Mutating a minibinder against nitrogen regulatory protein P-II

The target was nitrogen regulatory protein P-II from Bacteroidota: MKLLIVTAIAECRNVVGVVFERRGIRKYSIVPISGVSLEETRQLTDNWFGGPSGVDRFESVMLFCFTEEGIADAVLSELEHFNQEEKPDFPVRGLVLPVERSI

The starting minibinder: GKVKVDVKIEVDMKNLSDKEKKIAEENAKDAEKNLKKLAKRLLKRGYSEEEAKKKTAANAAYILDHLSGGKGDASVLITVGNHTIRLRYTAN

In silico complex, binder last:
């Protein structure tokens, strides 16, 4: 079992939700979060929390679910493809973690 | 902001169950809100009205076929200043 976590600016939440649902994820959580960046220059690699410049705060969301490795990998690949094709100013970010213990 | 931004989504719901209609309505409202916010953010970052419209339309195109769960036609009308674009999905 894996923990899949994806973050995005709030405006791009629907794309992530569609990708989850397209890959068969039927249950997931959405958490509003605030991004903070202290960078002076815009980074096109797109920090998890970074704004375009200076000390910025911005509205983001975190979507997460528990799923199979195969589904999690497919979601990350599709989101990576989205970033590469659409080149959004604020790319989505994702990671997959092993679940060592759960109740 | 000062530039007119509007997003209007229409979904044909005739083939949807009552539960599916409620989900589609909620998704459409949420997508309209988020697409409007995206266009406004792009304008604030200095994109032209035409570029903000195009980038917002690209985001909308990615979700358009899922607004009805694939069971009905859908469209998105995006207006940024004097620039308008309509995207359409036709269900099978």
């Amino acid at each position: 079992m894996k923990l899949l976590i994806v973050t995005a600016i709030a405006e791009c939440r629907n794309v992530v939700g569609v990708v989850f649902e397209r890959r068969g994820i039927r249950k997931y959580s959405i958490v509003p979060i605030s991004g903070v960046s202290l960078e002076e220059t815009r980074q096109l690699t797109d920090n998890w929390f970074g704004g375009p410049s200076g000390v910025d705060r911005f509205e983001s969301v975190m979507l997460f679910c528990f799923t199979e490795e195969g589904i999690a990998d497919a979601v990350l690949s599709e989101l990576e493809h989205f970033n590469q094709e659409e080149k959004p100013d604020f790319p989505v970010r994702g990671l997959v973690l092993p679940v060592e213990r759960s109740i | 902001g000062k530039v007119k931004v509007d997003v209007k989504i229409e979904v044909d719901m005739k083939n949807l169950s009552d539960k599916e209609k409620k989900i589609a309505e909620e998704n459409a409202k949420d997508a309209e809100k988020n697409l409007k916010k995206l266009a406004k953010r792009l304008l604030k970052r200095g994109y032209s009205e035409e570029e903000a419209k195009k980038k917002t339309a690209a985001n909308a195109a990615y979700i358009l076929d899922h607004l009805s769960g694939g069971k009905g036609d859908a469209s998105v009308l995006i207006t940024v200043g004097n620039h308008t674009i309509r995207l359409r999905y036709t269900a099978n």

All structures and binding effects here were computed, and none was measured.

Trial 1, L38->A + R41->K + H66->N, gave a large predicted loss against the starting design, which remained the current lead. On the binder's first helix, L38 had rested against target E11, while R41 had formed a salt bridge with E11 and lain against F90. H66, on the second helix, had touched target V18. The variant could not be placed reliably, and the blame cannot be divided among its mutations.

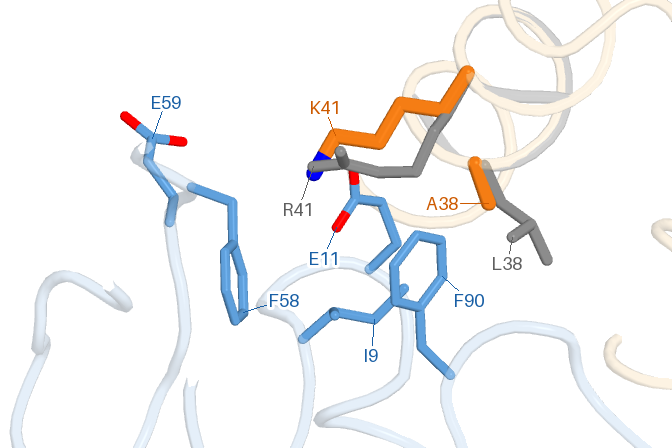
R41->K and L38->A near target E11 and F90, with the variant overlaid on the earlier pose, old side chains in gray, new ones in orange and target residues in blue. Each close-up shows one of several predicted models, with close polar atoms joined by dashes; the text goes by what most predictions agree on, which may be fewer bonds.

In trial 2, Y62->F was predicted to be harmless but no better, and was not kept. This second-helix position lost its hydrogen bond to target E78, stayed against V15, V19 and F82, and gained a backbone hydrogen bond with R22. The hydroxyl appeared dispensable.

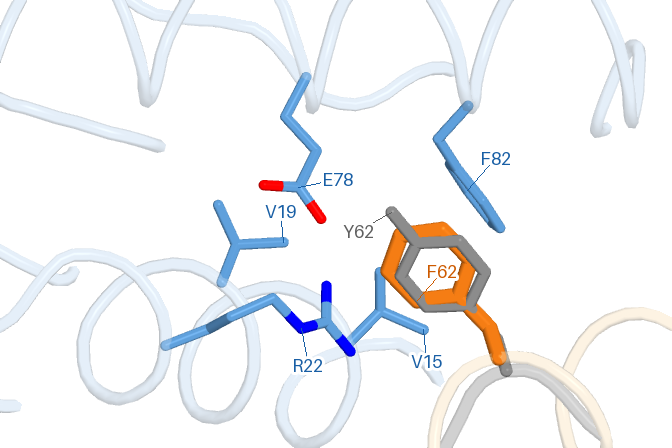
Y62->F with target V15, V19, R22, E78 and F82.

Trial 3, A31->L, made no predicted difference and was dropped. Leucine reached from the first helix to target N14, which alanine had only grazed. Extra hydrocarbon against a polar amide may be worth little.

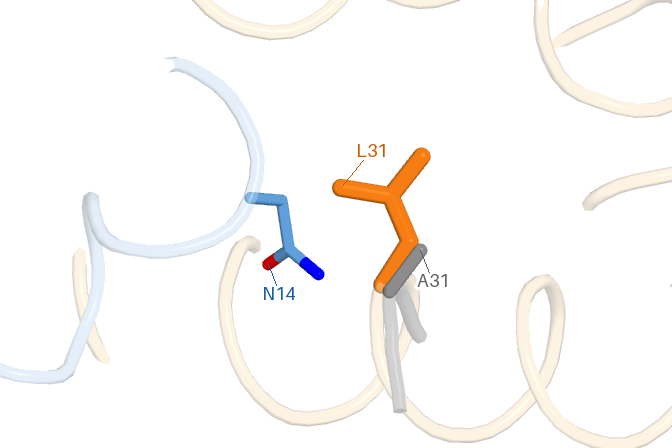
A31->L beside target N14.

Trial 4, D65->Y, was predicted to be very harmful. D65, on the second helix, had only brushed target R22, and the variant had no dependable binding mode. Replacing an acid near arginine with a bulky ring may have hurt, though that slight contact hardly explains the size of the loss.

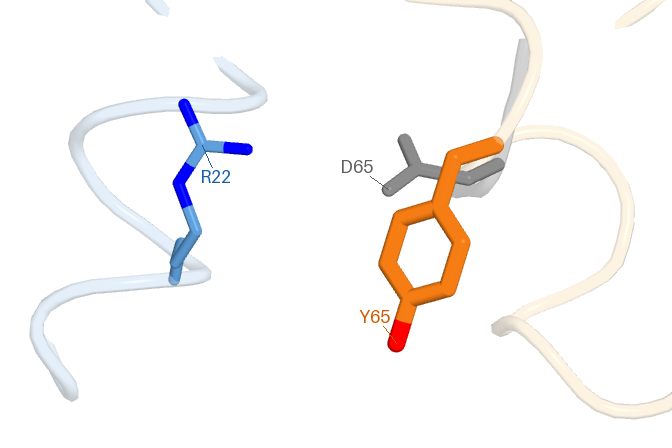
D65->Y beside target R22.

Trial 5, L42->Y, brought a predicted gain and became the current lead. Near the end of the first helix, leucine had skimmed target D89, and tyrosine skimmed both P88 and D89. Elsewhere, binder D65 formed a salt bridge with target R22, so the benefit may have come from a shift in how the binder sat.

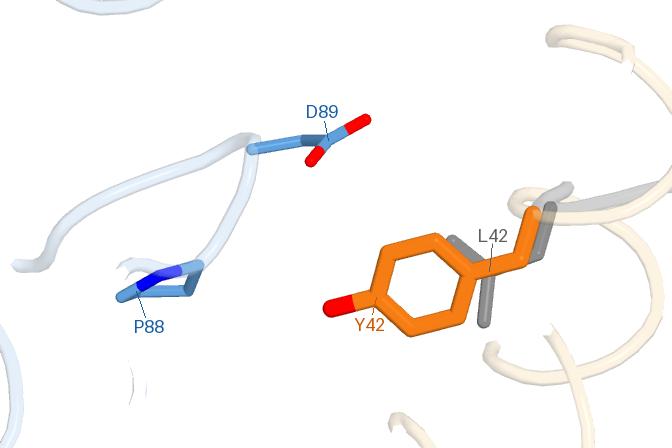
L42->Y near target P88 and D89.

In trial 6, Y47->R left the prediction about level and was not adopted. This loop position traded a hydrogen bond and packing with target D89 for a salt bridge, and binder K55 gained hydrogen bonds to the backbone of target E86 and K87. However, binder R45 lost its own bridge to D89, perhaps cancelling the benefit.

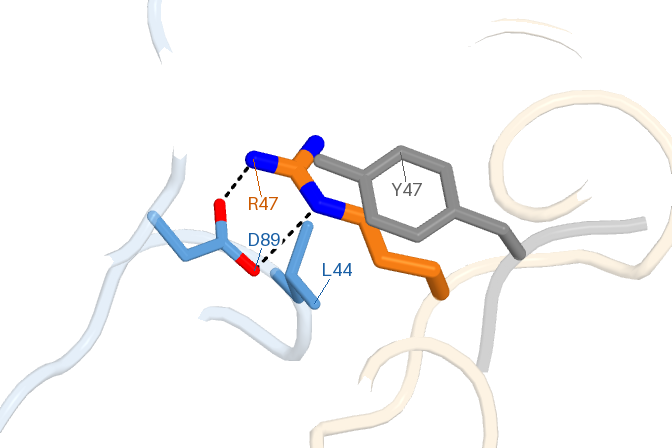
Y47->R with target L44 and D89.

Trial 7, R41->E + N59->H + I63->M, produced a large predicted loss. Binder N59 had been marginally in touch with target C12, V15 and F82, and I63 had covered N14, V15 and V18. No trustworthy pose emerged. Putting an acid at 41, opposite target E11, was an obvious suspect, but it was not tested alone.

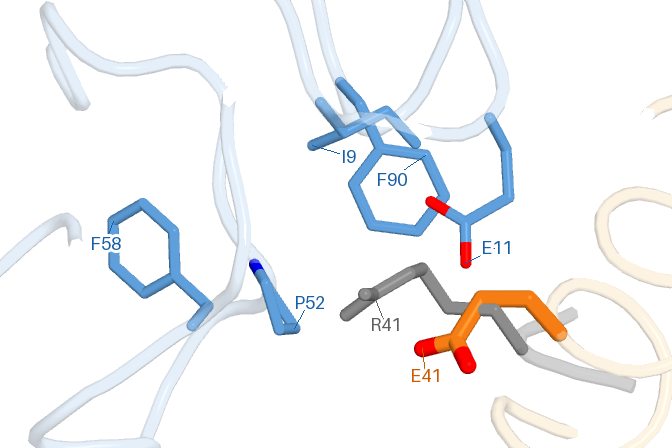
R41->E with target E11, F58 and F90.

Trial 8, A31->M + Y42->N + Y62->E, was predicted to be harmful. M31 reached target N14, but N42 had no lasting contact. E62 kept target V15 and the backbone bond with R22, lost F82, and brought a negative charge close to E78. Repulsion and lost packing could both have contributed.

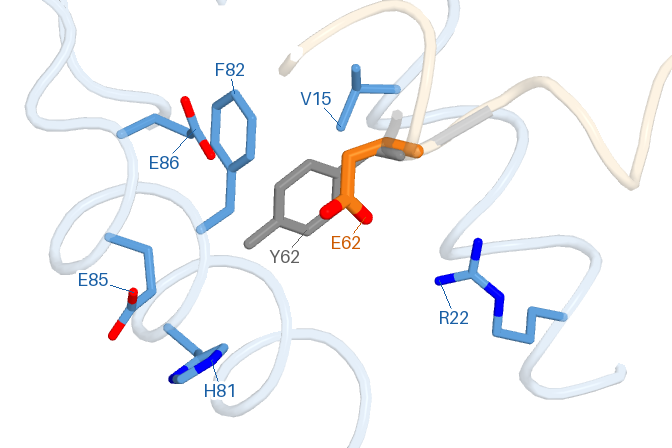
Y62->E with target V15, R22 and F82.

For trial 9, I63->F, the prediction was essentially unchanged, and isoleucine stayed. Phenylalanine held target N14 and V18 but not V15, and binder D30 lost its hydrogen bond to N14. The site seemed to tolerate a larger hydrophobic group without rewarding it.

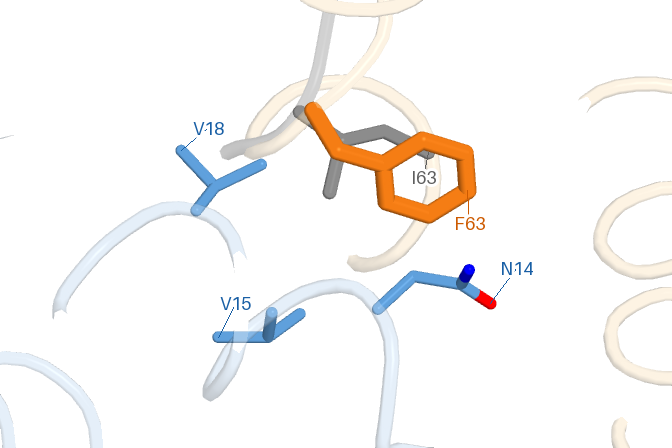
I63->F against target N14, V15 and V18.

Trial 10, N34->E + Y42->A + D73->G, came out as a large predicted loss, with no credible placement on the target. N34, on the first helix, had leaned on target E11 and hydrogen-bonded to N14, so glutamate risked repulsion there. The ring at 42 disappeared too, and loop residue D73 had no regular target contact, leaving the cause unresolved.

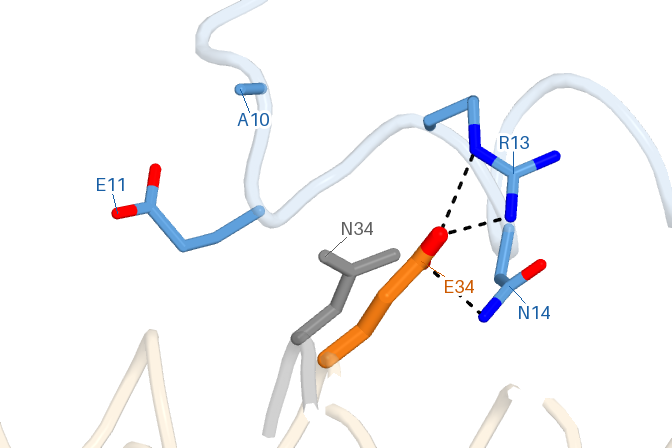
N34->E near target E11, R13 and N14.

In trial 11, K55->Q gave a predicted loss. On the second helix, lysine had loosely approached target E86, K87 and D89, and glutamine sat just as loosely by E86, K87 and P88. These faint contacts offered no clear explanation.

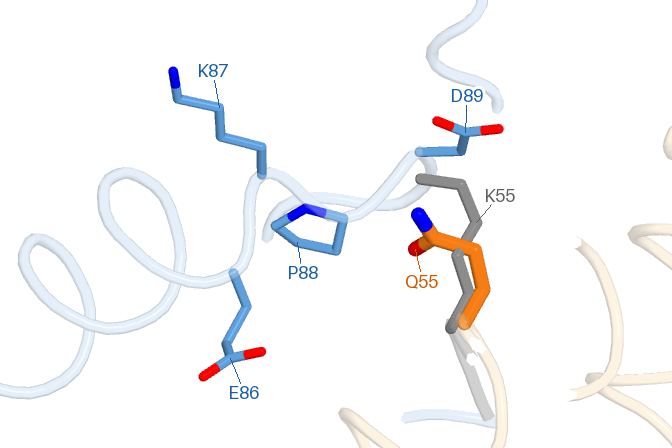
K55->Q near target E86, K87, P88 and D89.

Trial 12 repeated Y62->F, now with Y42 present, and it was predicted to be harmless, though not worth keeping. Phenylalanine retained target V15, F82 and the backbone bond with R22 and added V19, while binder H66 slipped off target E21. Again the hydroxyl seemed to matter little.

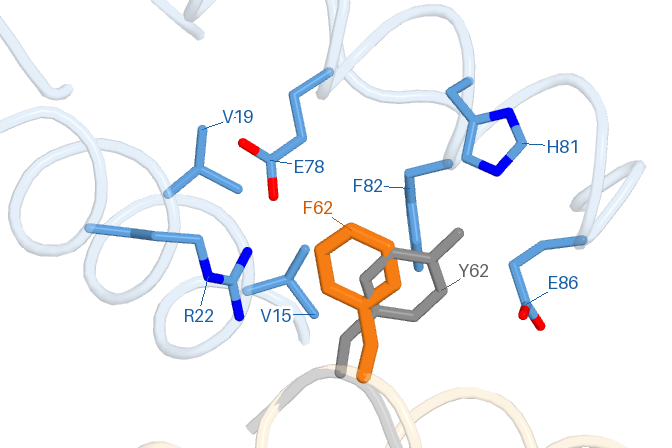
Y62->F with target V15, V19, R22 and F82.

Trial 13, K55->Q + Y62->V + Y89->H, delivered a large predicted gain, and all three mutations entered the current lead. Q55 hydrogen-bonded to the backbone of target E86. V62 preserved tyrosine's contacts with target V15, F82 and R22, and H89, on the binder's third strand, stayed clear of the target like its predecessor. Binder Y42 gained a hydrogen bond to the backbone of target D89, and binder N59 settled against V15. A smaller residue at 62 may have let the helices seat more closely, but no mutation can be credited individually. K55->Q alone had been a predicted loss, so its company evidently mattered.

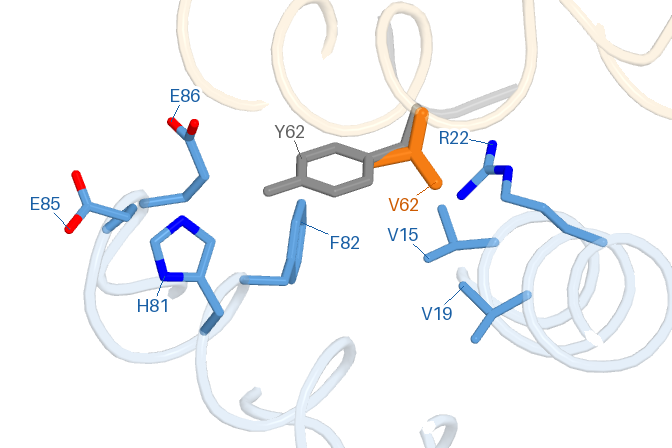
Y62->V with target V15, R22 and F82.

Trial 14, A31->T + Y42->F + R45->L, was predicted to be very harmful. A31 had scarcely met target N14, but Y42 had hydrogen-bonded to the backbone of target D89, R45 had formed a salt bridge with D89, and both had lain against F90. The variant's pose was too uncertain to read. Removing both polar groups facing D89 was a plausible cause.

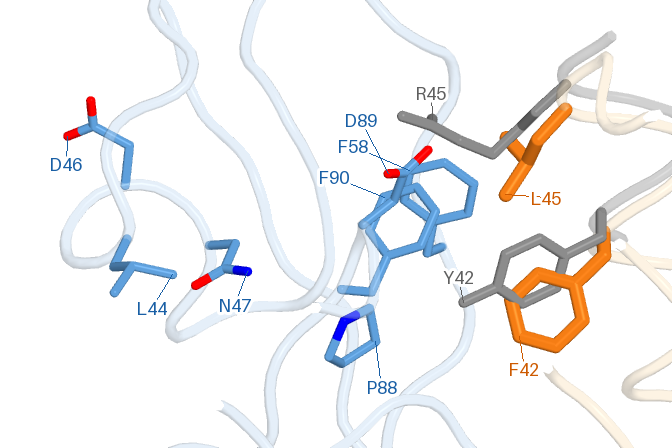
R45->L and Y42->F near target P88, D89 and F90.

Trial 15 returned to Y47->R, which gave a predicted gain and joined the current lead. As in trial 6, a salt bridge to target D89 replaced tyrosine's hydrogen bond and packing. Arginine suits an acidic partner, but since the same bridge had brought no benefit earlier, its value probably depended on the mutations from trial 13.

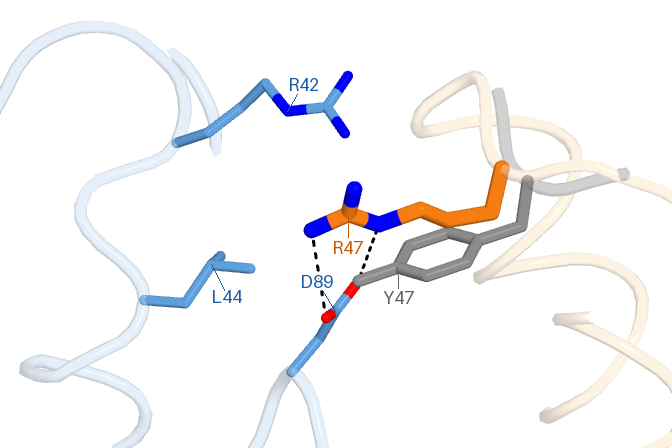
Y47->R with target R42, L44 and D89.

A single mutation, L38->Q, made up trial 16 and caused a large predicted loss. Leucine had fitted against target E11 and C12, and with glutamine no convincing complex was found. The position probably needed a substantial nonpolar side chain, consistent with the alanine variant in trial 1.

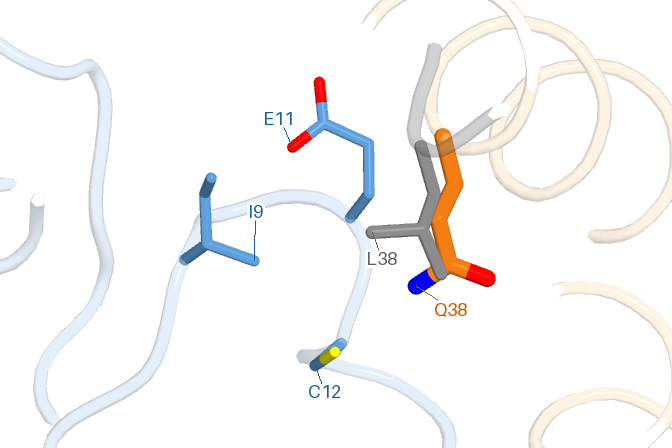
L38->Q near target I9, E11 and C12.

Trial 17, I63->A, was predicted to be strongly harmful. Alanine kept only target V18, giving up N14 and V15. As phenylalanine had been tolerated here, the likely requirement was enough hydrophobic bulk to cover this face of the target helix.

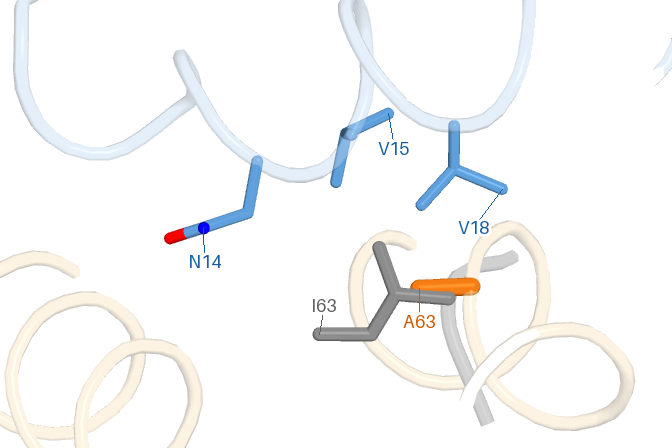
I63->A against target N14, V15 and V18.

With Y42->Q in trial 18, the predicted loss was large. Glutamine lost the hydrogen bond to the backbone of target D89 and only grazed D89 and F90, while binder A58 came away from target F82. A flexible polar side chain apparently could not replace a rigid ring that both packed and donated a hydrogen bond.

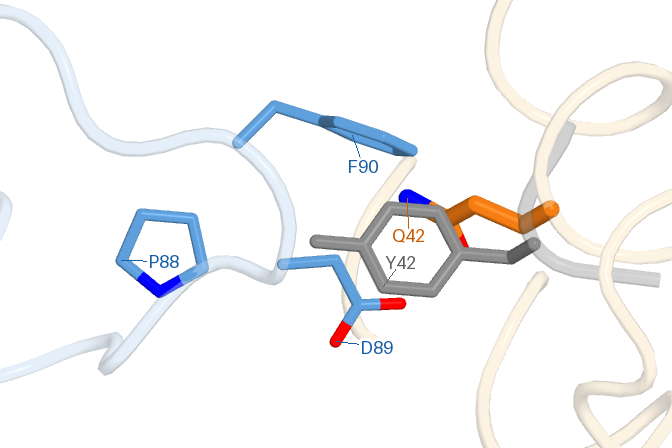
Y42->Q near target P88, D89 and F90.

Trial 19, Y42->N + R47->N + N59->Y, led to a large predicted loss. N42 hardly reached target D89 and F90, and N47 reduced the salt bridge with D89 to a hydrogen bond. Y59 expanded from target V15 to C12, F82 and P88 and hydrogen-bonded to the backbone of F90, while binder L38 lost target E11. The new packing did not rescue the combination, although Y59's own effect remained unknown.

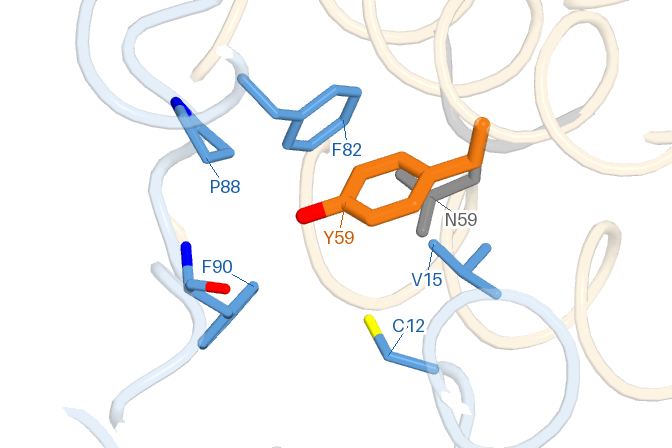
N59->Y with target C12, V15, F82, P88 and F90.

The best design came from trial 15 and carried L42->Y + Y47->R + K55->Q + Y62->V + Y89->H. It was a large predicted gain over the start, with a confidently modelled interface.

The final sequence: GKVKVDVKIEVDMKNLSDKEKKIAEENAKDAEKNLKKLAKRYLKRGRSEEEAKKQTAANAAVILDHLSGGKGDASVLITVGNHTIRLRHTAN

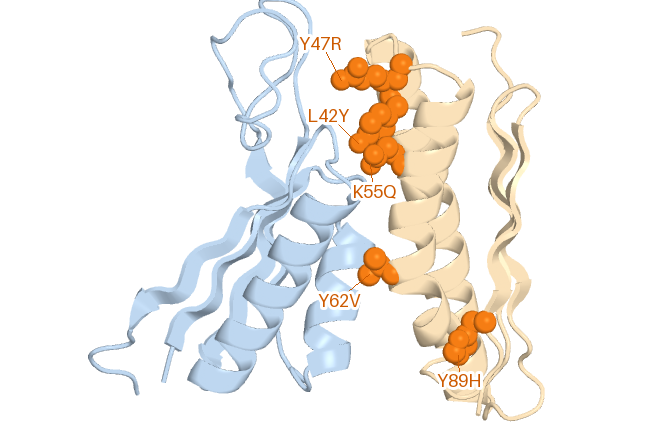
The whole final complex, with the target in pale blue, the binder in pale orange and side chains that differ from the start as orange spheres.

For this target, the predictions favored nonpolar packing surrounded by well-matched polar contacts. The clearest needs were leucine at binder 38 against target E11 and C12, a bulky hydrophobe at 63 over target N14, V15 and V18, and tyrosine at 42 against target D89 and F90. Valine was enough at 62, facing target V15 and F82, in combination with Q55 and H89, and arginine at 47 helped in that setting by pairing with target D89. The favored design also kept binder D30 and N34 by target R13 and N14, R41 by target E11, R45 on target F90, D65 by target R22 and H66 by target E21, though of these only D65 was tested alone.

The predictions argued against making 38 polar, shrinking 63, removing the ring at 42 or putting tyrosine at 65. Acids at binder 34, 41 or 62, near target E11 or E78, also looked risky, but appeared only in combinations.